Antibody variants against a Bacteroidota DNA repair protein

The antibody covers a surface made mainly of helices and loops, where charged and hydrophobic side chains lie close together. The target is a DNA repair protein from Bacteroidota, possibly a single domain of it. All structures and binding effects here come from computation rather than experiment.

Target sequence: MDIVWAHFDTSEIDYRESFYALYLNQANKVLGIKKISKCGITSTLVDVRIILQAALLCNATGFIVSHNHPSENLRPSPEDFKMTKKIKDASDLLSIRLLDHLILTSTEHLSFADEGYL

Starting antibody variable domains: VH: QVQLQQSGPRLVRPSQTLSLTCAISGDLDEDEYYEWSWIRQSPSRGLEWLGRTWDTKGWTNDYAVSVKSRITVNPDTSRNQFTLQLNSVTPEDTALYYCARGNATSPETGGAFDYWGQGTLVTVSS VL: QSALTQPASVSGSPGQSITISCTGTSSNIGKYNRVSWYQQHPDKAPKVLLYEVSKRVSGVSSRFSGSKSGNTASLTISGLQAEDQADYHCSSFAKGEKTVFGGGTKLTVL

This is the structural model for those sequences.
Amino acid sequence: MDIVWAHFDTSEIDYRESFYALYLNQANKVLGIKKISKCGITSTLVDVRIILQAALLCNATGFIVSHNHPSENLRPSPEDFKMTKKIKDASDLLSIRLLDHLILTSTEHLSFADEGYL
Amino acid sequence: QVQLQQSGPRLVRPSQTLSLTCAISGDLDEDEYYEWSWIRQSPSRGLEWLGRTWDTKGWTNDYAVSVKSRITVNPDTSRNQFTLQLNSVTPEDTALYYCARGNATSPETGGAFDYWGQGTLVTVSS
Amino acid sequence: QSALTQPASVSGSPGQSITISCTGTSSNIGKYNRVSWYQQHPDKAPKVLLYEVSKRVSGVSSRFSGSKSGNTASLTISGLQAEDQADYHCSSFAKGEKTVFGGGTKLTVL
Repeated sequence: MDIVWAHFDTSEIDYRESFYALYLNQANKVLGIKKISKCGITSTLVDVRIILQAALLCNATGFIVSHNHPSENLRPSPEDFKMTKKIKDASDLLSIRLLDHLILTSTEHLSFADEGYL
Repeated sequence: QVQLQQSGPRLVRPSQTLSLTCAISGDLDEDEYYEWSWIRQSPSRGLEWLGRTWDTKGWTNDYAVSVKSRITVNPDTSRNQFTLQLNSVTPEDTALYYCARGNATSPETGGAFDYWGQGTLVTVSS
Repeated sequence: QSALTQPASVSGSPGQSITISCTGTSSNIGKYNRVSWYQQHPDKAPKVLLYEVSKRVSGVSSRFSGSKSGNTASLTISGLQAEDQADYHCSSFAKGEKTVFGGGTKLTVL
């Protein structure tokens, strides 16, 4: 959590939506963090190819994705669910585990894994 | 408007499988993420959430720890319904069974159970 | 036995305010703002009143309000009316258990 929060710009977290991926090895050691485009080339908010390309290049066995809601609302949108399923399905085919999806506000977070959405 | 209509036997013998069906009617939005749950009620335990399935979107079902080894909840999209199967029942499974809907993304209900079936009293007795 | 603790019964006279408590742990009510309250009249299914601790479902009277402090959530009914006589159930999200309920509280309007 603290590592994920530290990578969000405090002035940005309230004003625009940003999406990050945190890559891990089997020992849950952080291999890297990548800012992902919020405006995808496709009809999605996030380009799954970029997320998994980085995972492959750093030899991640698992990863966590996170994004912020400038509205301070923690409740996932339908688009958040749809995107999460796309990422999970693609990562499962590559045997790279999507460990969680975190929604952040300035003070709180929601974990898809904790909620049973993952 | 949504309506949940329950059906299934009201008497089940010990060690058998309890099976209930919940038929869904009314206007559903294909872009929503509905949770379809079974909840039972008894005087000794009150309301008890048993498990859920998601509408056909490939998410994993979740089950309460107390029944996880015996329960299955399955969607049946061809008939607009979902089912409960609870194996190896005992008299302690005697309860009023409800099906219920939640909408995980709803700003109006926040994932709380906003529609319930009429209830089915199931007795487990020899 | 229920994961969340509610008093078995409460009573009040018309026009008064009453509060029903729902006590959990730091792993459910204490951690998450995902408390809901349900009203259940005899022989009827529960009906949701509040969600996310204090938010009212559309059409629910403003006489119903909710709050939480620490591991305890509270439902307050002001201006008590005869039709408020019912059972009241709280629920919370809990990791691993997903949804847990209280044992229920029977409200008697005197």

Numbering runs sequentially along each chain, without a standard antibody scheme. Each round alters the parent sequence, the best design so far, and replacements carry forward only if the variant scores above it.

Round 1. What does heavy-chain p.Gly58Glu + light-chain p.Asn33Arg do? The glycine grazes target Lys85, and the asparagine has no consistent target contact.

Result: The variant scores far below the parent sequence, with no reliable binding position. Losing glycine's flexibility may strain the loop, but the two effects cannot be separated.

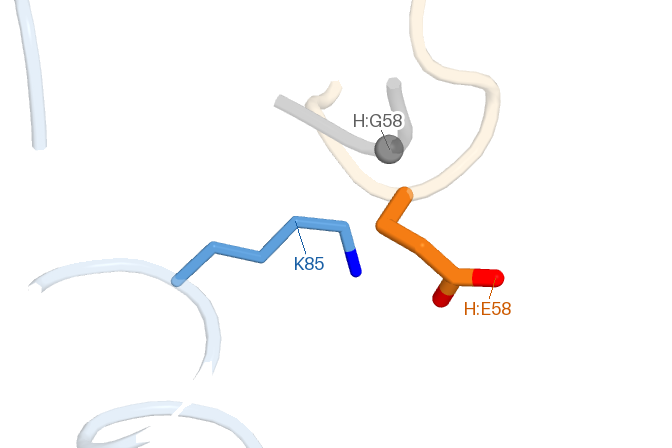
Heavy-chain p.Gly58Glu near target Lys85, with old side chains gray, new ones orange and target residues blue in all close-ups. Each close-up shows one of several predicted models, with close polar atoms joined by dashes; a bond that most other predictions lack is treated as absent in the text.

Round 2. What about light-chain p.Asn33Asp + p.Phe93Leu? Unlike the asparagine, the phenylalanine rests against the target, at Asp114 and Glu115.

Result: The pair is predicted to weaken binding greatly, and the complex becomes uncertain. Either the lost ring or an added negative charge near this acidic patch could be responsible.

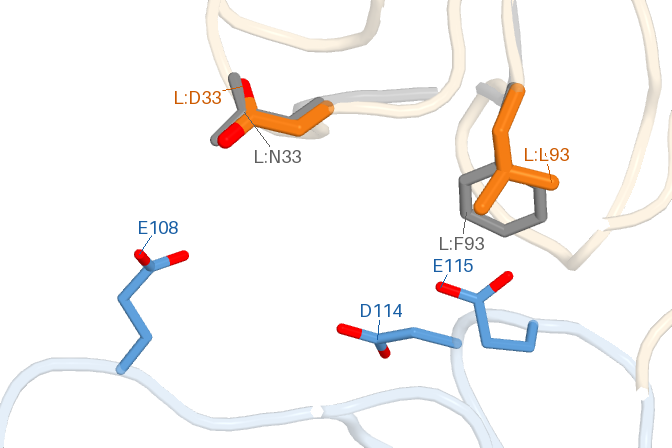
Light-chain p.Asn33Asp + p.Phe93Leu, overlaid on the parent pose, with target Glu108, Asp114 and Glu115.

Round 3. How does heavy-chain p.Trp59Gln + light-chain p.Lys95Asn fare? The tryptophan covers target Phe81, Thr84 and Lys85, while the lysine lies against target Asp114 in a salt bridge.

Result: It scores far below the parent sequence and yields no dependable structure. A broad nonpolar surface and a complementary charge disappear together, and either might matter.

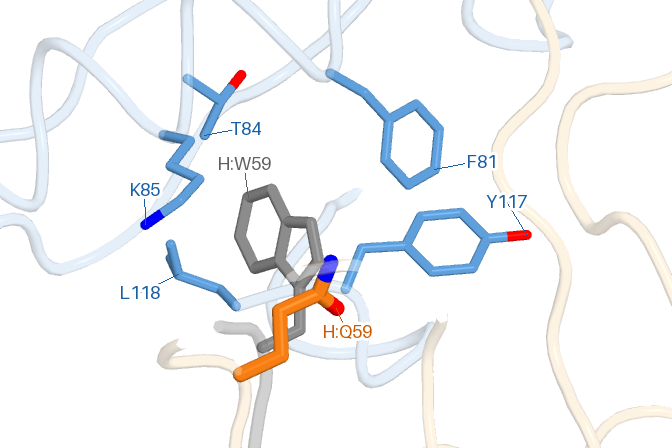
Heavy-chain p.Trp59Gln, overlaid on the parent pose, near target Phe81, Thr84 and Lys85.

Round 4. What follows from heavy-chain p.Ala104Leu? This CDR-H3 alanine touches target Tyr117.

Result: Predicted binding weakens sharply, and the antibody cannot be placed reliably. The larger side chain may lack room among its present neighbours.

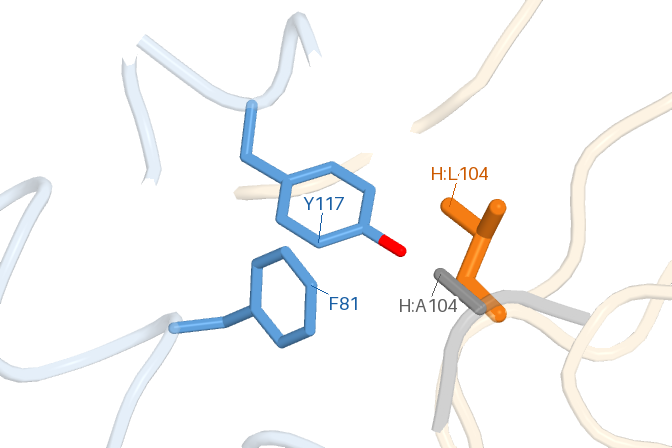
Heavy-chain p.Ala104Leu beside target Phe81 and Tyr117.

Round 5. What happens with heavy-chain p.Tyr33Gln + light-chain p.Phe93Pro? The tyrosine lies across target Pro78, Phe81 and Lys82, hydrogen-bonding to the Lys82 backbone. The phenylalanine meets target Asp114 and Glu115.

Result: This variant scores far below the parent sequence, its contacts unresolved. Removing both rings probably costs packing, and proline may also distort CDR-L3.

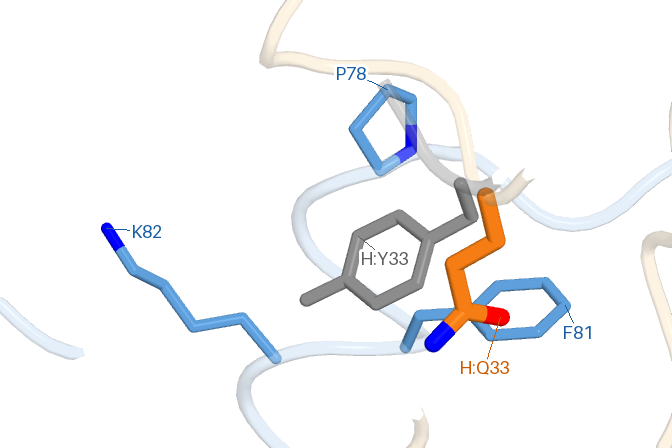
Heavy-chain p.Tyr33Gln, overlaid on the parent pose, with target Pro78, Phe81 and Lys82.

Round 6. Does heavy-chain p.Thr60Asn make a difference? The threonine has no regular partner on the target.

Result: It is predicted to weaken binding greatly, leaving the binding position in doubt. The contacts do not explain why.

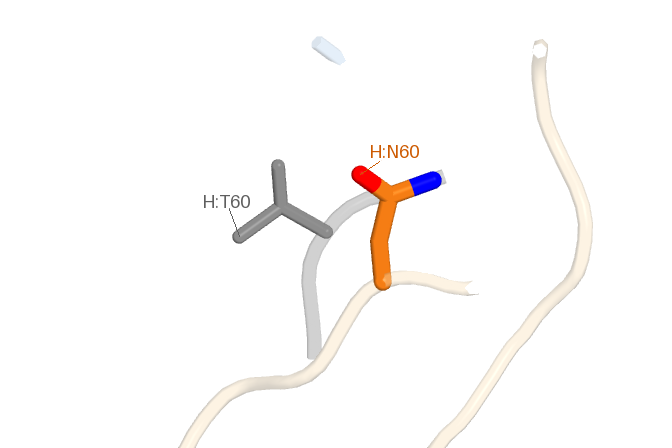
Heavy-chain p.Thr60Asn, overlaid on the parent pose, with no target residue close enough to draw.

Round 7. What is the effect of heavy-chain p.Thr105Leu? This threonine nestles against target Ser77, Pro78 and Phe81.

Result: Leucine scores far below the parent sequence, with no trustworthy complex. The site may need threonine's compact shape.

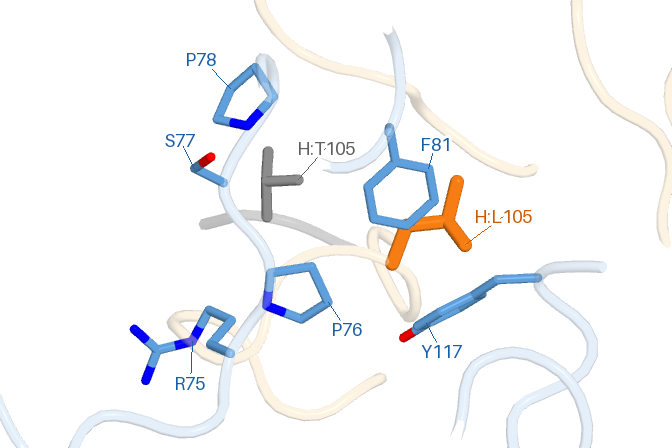
Heavy-chain p.Thr105Leu, overlaid on the parent pose, near target Ser77, Pro78 and Phe81.

Round 8. How does light-chain p.Phe93Val fare, replacing the ring that lies on target Asp114 and Glu115?

Result: This single replacement is predicted to weaken binding severely, and no clear arrangement emerges. Valine is hydrophobic too, but probably cannot reproduce the ring's reach and flat face.

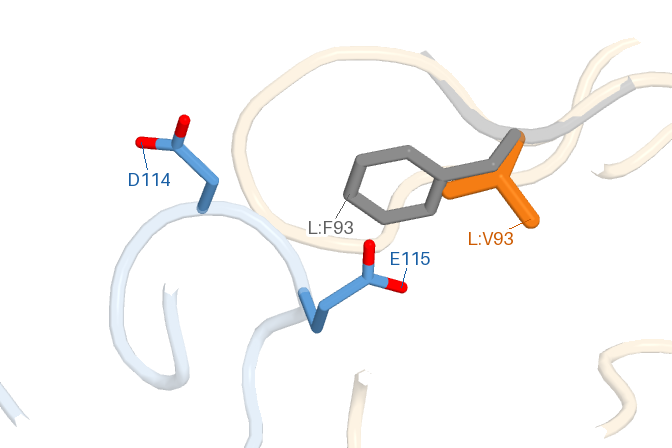
Light-chain p.Phe93Val, overlaid on the parent pose, with target Asp114 and Glu115.

Round 9. What does light-chain p.Lys31Asn do? The lysine only brushes target Asp114.

Result: The variant scores far below the parent sequence, and its placement is uncertain. So light a contact explains little, though the positive charge may attract the acidic patch from a distance.

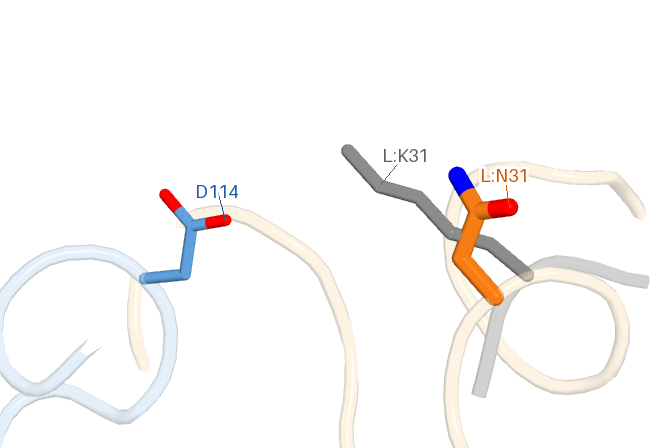
Light-chain p.Lys31Asn, overlaid on the parent pose, near target Asp114.

Round 10. What about heavy-chain p.Thr105Gln, at the threonine touching target Ser77, Pro78 and Phe81?

Result: Predicted binding weakens greatly, without a reliable structure. Since polar glutamine and nonpolar leucine both fare poorly, size or shape seems more important here than polarity.

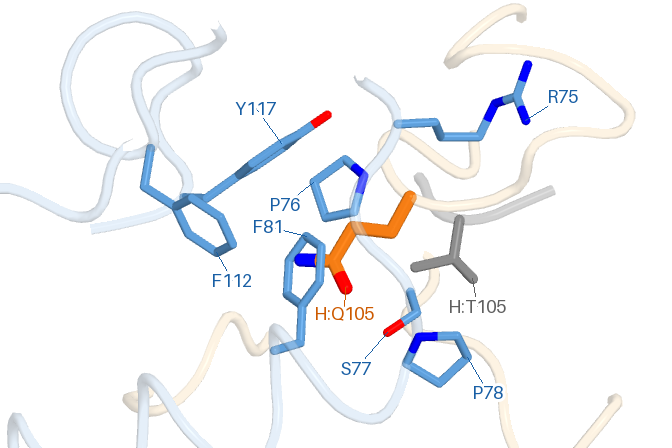
Heavy-chain p.Thr105Gln, overlaid on the parent pose, near target Ser77, Pro78 and Phe81.

Round 11. What follows from heavy-chain p.Trp54Met? This CDR-H2 tryptophan leans on target Tyr117.

Result: The variant scores far above the parent sequence and takes its place. Methionine keeps the contact with target Tyr117 and also reaches Phe81. Its slim, flexible side chain probably fits these aromatic residues better than a rigid indole does.

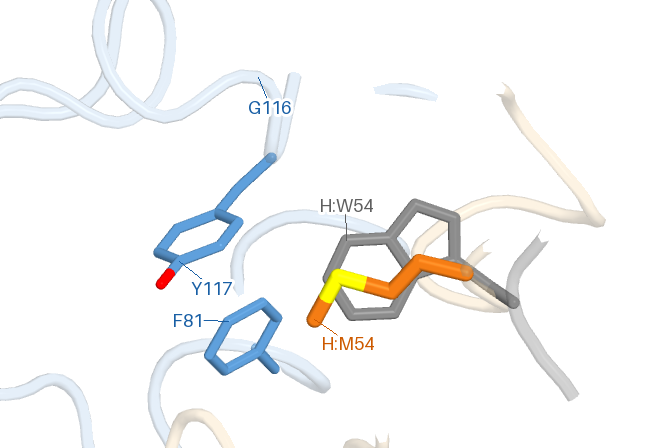
Heavy-chain p.Trp54Met with target Phe81, Gly116 and Tyr117.

Round 12. How does heavy-chain p.Gly110Thr + light-chain p.Phe93Trp compare? The glycine skims target Arg75, and the phenylalanine now rests on target Glu115.

Result: The pair scores far below the parent sequence, with no settled binding position. Added bulk at either site could crowd the interface.

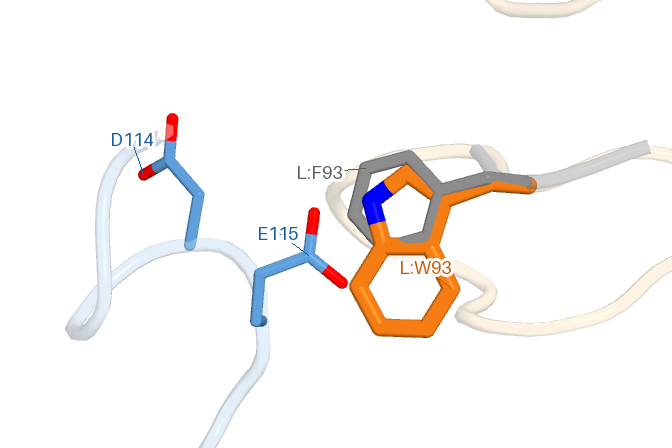
Light-chain p.Phe93Trp, overlaid on the parent pose, with target Asp114 and Glu115.

Round 13. What does heavy-chain p.Ala104Leu do in the current parent sequence? The alanine now touches target Phe81 as well as Tyr117.

Result: It is predicted to strengthen binding and is kept. Leucine contacts both rings, and its backbone hydrogen-bonds to target Arg75. Heavy-chain Met54 trades target Phe81 for Gly116, heavy-chain Lys57 reaches target Tyr117, and heavy-chain Arg52 loses its hydrogen bond to the target Gly116 backbone. The only sequence difference from round 4 is heavy-chain Met54, suggesting that removing the tryptophan makes room for leucine.

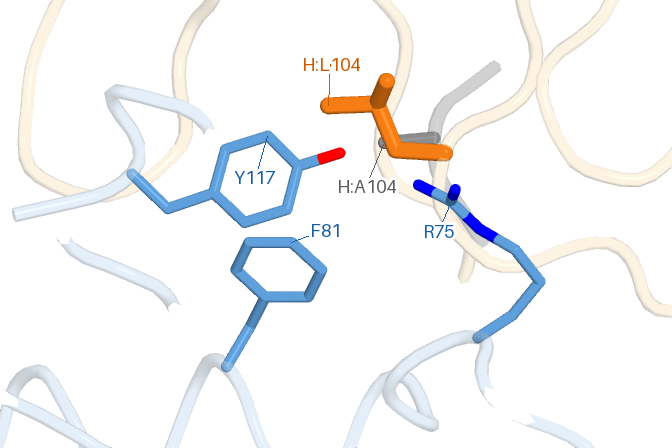
Heavy-chain p.Ala104Leu with target Arg75, Phe81 and Tyr117.

Round 14. What happens with heavy-chain p.Glu32Gly + light-chain p.Tyr32Ile? The glutamate has a glancing contact with target Pro78, as does the tyrosine with target Asp114.

Result: The variant scores below the parent sequence and sits differently on the target. The glycine backbone hydrogen-bonds to target Lys85, and isoleucine meets target Glu115. These contacts apparently do not make up for leaving the earlier arrangement.

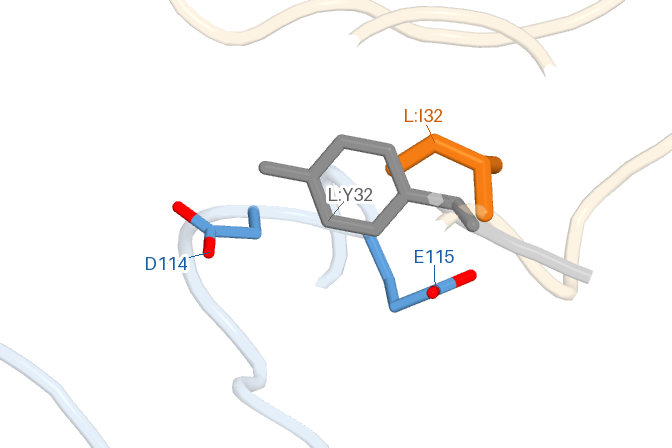
Light-chain p.Tyr32Ile near target Asp114 and Glu115, with the parent overlaid on the new pose.

Round 15. What about heavy-chain p.Asp31Trp + light-chain p.Lys98His? The aspartate grazes target Pro78 and Lys82. The lysine lies along target Glu115 and hydrogen-bonds to the Asp114 backbone.

Result: Together they are predicted to weaken binding greatly, and the new contacts cannot be established. Each removes a charge that complements the nearby target surface, which may contribute.

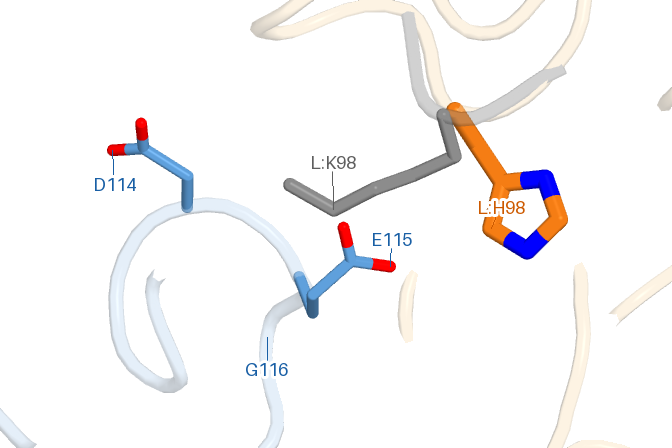
Light-chain p.Lys98His, overlaid on the parent pose, with target Asp114, Glu115 and Gly116.

Round 16. How does heavy-chain p.Glu32Asp + p.Lys57Thr fare? The glutamate brushes target Pro78, while the lysine touches target Tyr117 and Leu118, hydrogen-bonding to the latter's backbone.

Result: It scores above the parent sequence, and both replacements carry forward. Aspartate still only skims target Pro78. Threonine fits against target Thr84, Lys85 and Leu118 and hydrogen-bonds to the Tyr117 backbone. Heavy-chain Thr56 and Thr60 gain hydrogen bonds to the target backbone at Tyr117 and Gly116, respectively. The backbone bond to target Arg75 passes from heavy-chain Leu104 to Ser106, while light-chain Asn33 and Phe93 lose contact with target Glu108 and Asp114, respectively. A closer CDR-H2 fit is a plausible cause, although neither replacement is tested alone.

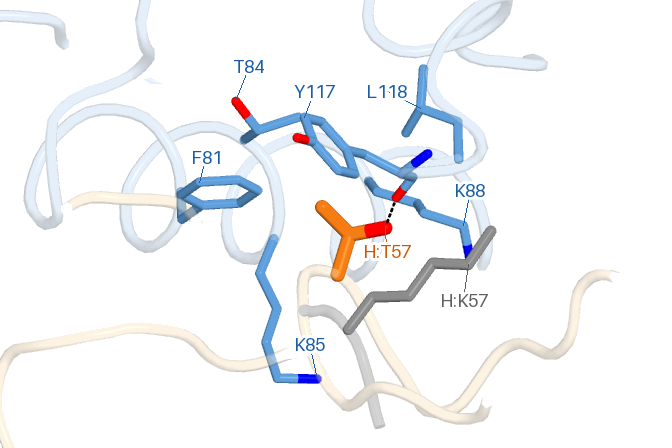
Heavy-chain p.Lys57Thr with target Thr84, Lys85, Tyr117 and Leu118.

Round 17. What is the effect of heavy-chain p.Arg52Leu? The arginine now donates a hydrogen bond to the backbone of target Glu115.

Result: The replacement is predicted to weaken binding greatly. Leucine finds no lasting target contact, and the antibody shifts. Heavy-chain Met54 leaves target Gly116 and Tyr117 for Lys85, heavy-chain Thr56 leaves target Phe81 for Lys82, and heavy-chain Tyr33 also meets that Lys82. Arginine probably helps hold CDR-H2 in position through a bond that leucine's side chain cannot make.

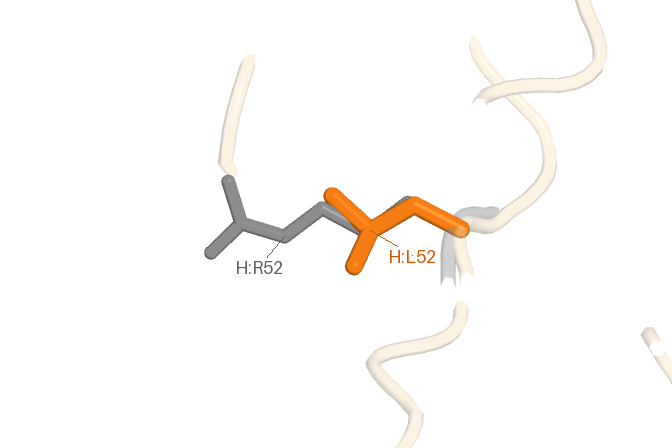
Heavy-chain p.Arg52Leu, with the parent overlaid on the new pose and no target residue close enough to draw.

The best design overall comes from round 16 and carries heavy-chain p.Glu32Asp + p.Trp54Met + p.Lys57Thr + p.Ala104Leu. It scores far above the start, and its interface is predicted with confidence.

Final sequence: VH: QVQLQQSGPRLVRPSQTLSLTCAISGDLDEDDYYEWSWIRQSPSRGLEWLGRTMDTTGWTNDYAVSVKSRITVNPDTSRNQFTLQLNSVTPEDTALYYCARGNLTSPETGGAFDYWGQGTLVTVSS VL: QSALTQPASVSGSPGQSITISCTGTSSNIGKYNRVSWYQQHPDKAPKVLLYEVSKRVSGVSSRFSGSKSGNTASLTISGLQAEDQADYHCSSFAKGEKTVFGGGTKLTVL

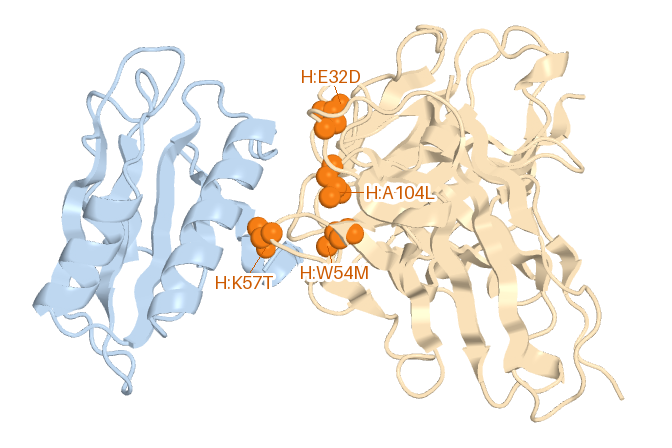
The final complex, with the target pale blue, the antibody pale orange and side chains that differ from the start as orange spheres.

What does this target want from a binder? Around target Phe81 and Tyr117, the predictions favor hydrophobic side chains sized to share the space: heavy-chain Met54 together with Leu104. Beside them, aromatic heavy-chain Tyr33 and compact Thr105 cover target Pro78 and Phe81. The target backbone from Glu115 to Tyr117 suits hydrogen-bonding partners, supplied by heavy-chain Arg52, Thr56, Thr57 and Thr60.

Around this core, the favored design matches the target's charges. Light-chain Lys95, Arg34 and Glu52 pair with target Asp114, Glu115 and Arg75, respectively, and heavy-chain Asp31 pairs with target Lys82. Light-chain Phe93 and Lys98 add packing against target Glu115.

The predictions argue against combining heavy-chain Leu104 with Trp54, lengthening heavy-chain Thr105, or giving up the hydrogen bond of heavy-chain Arg52. They favor keeping light-chain Phe93, although only valine is tested there alone. They also favor retaining heavy-chain Thr60 and light-chain Lys31, whose replacement is costly despite little initial contact with the target.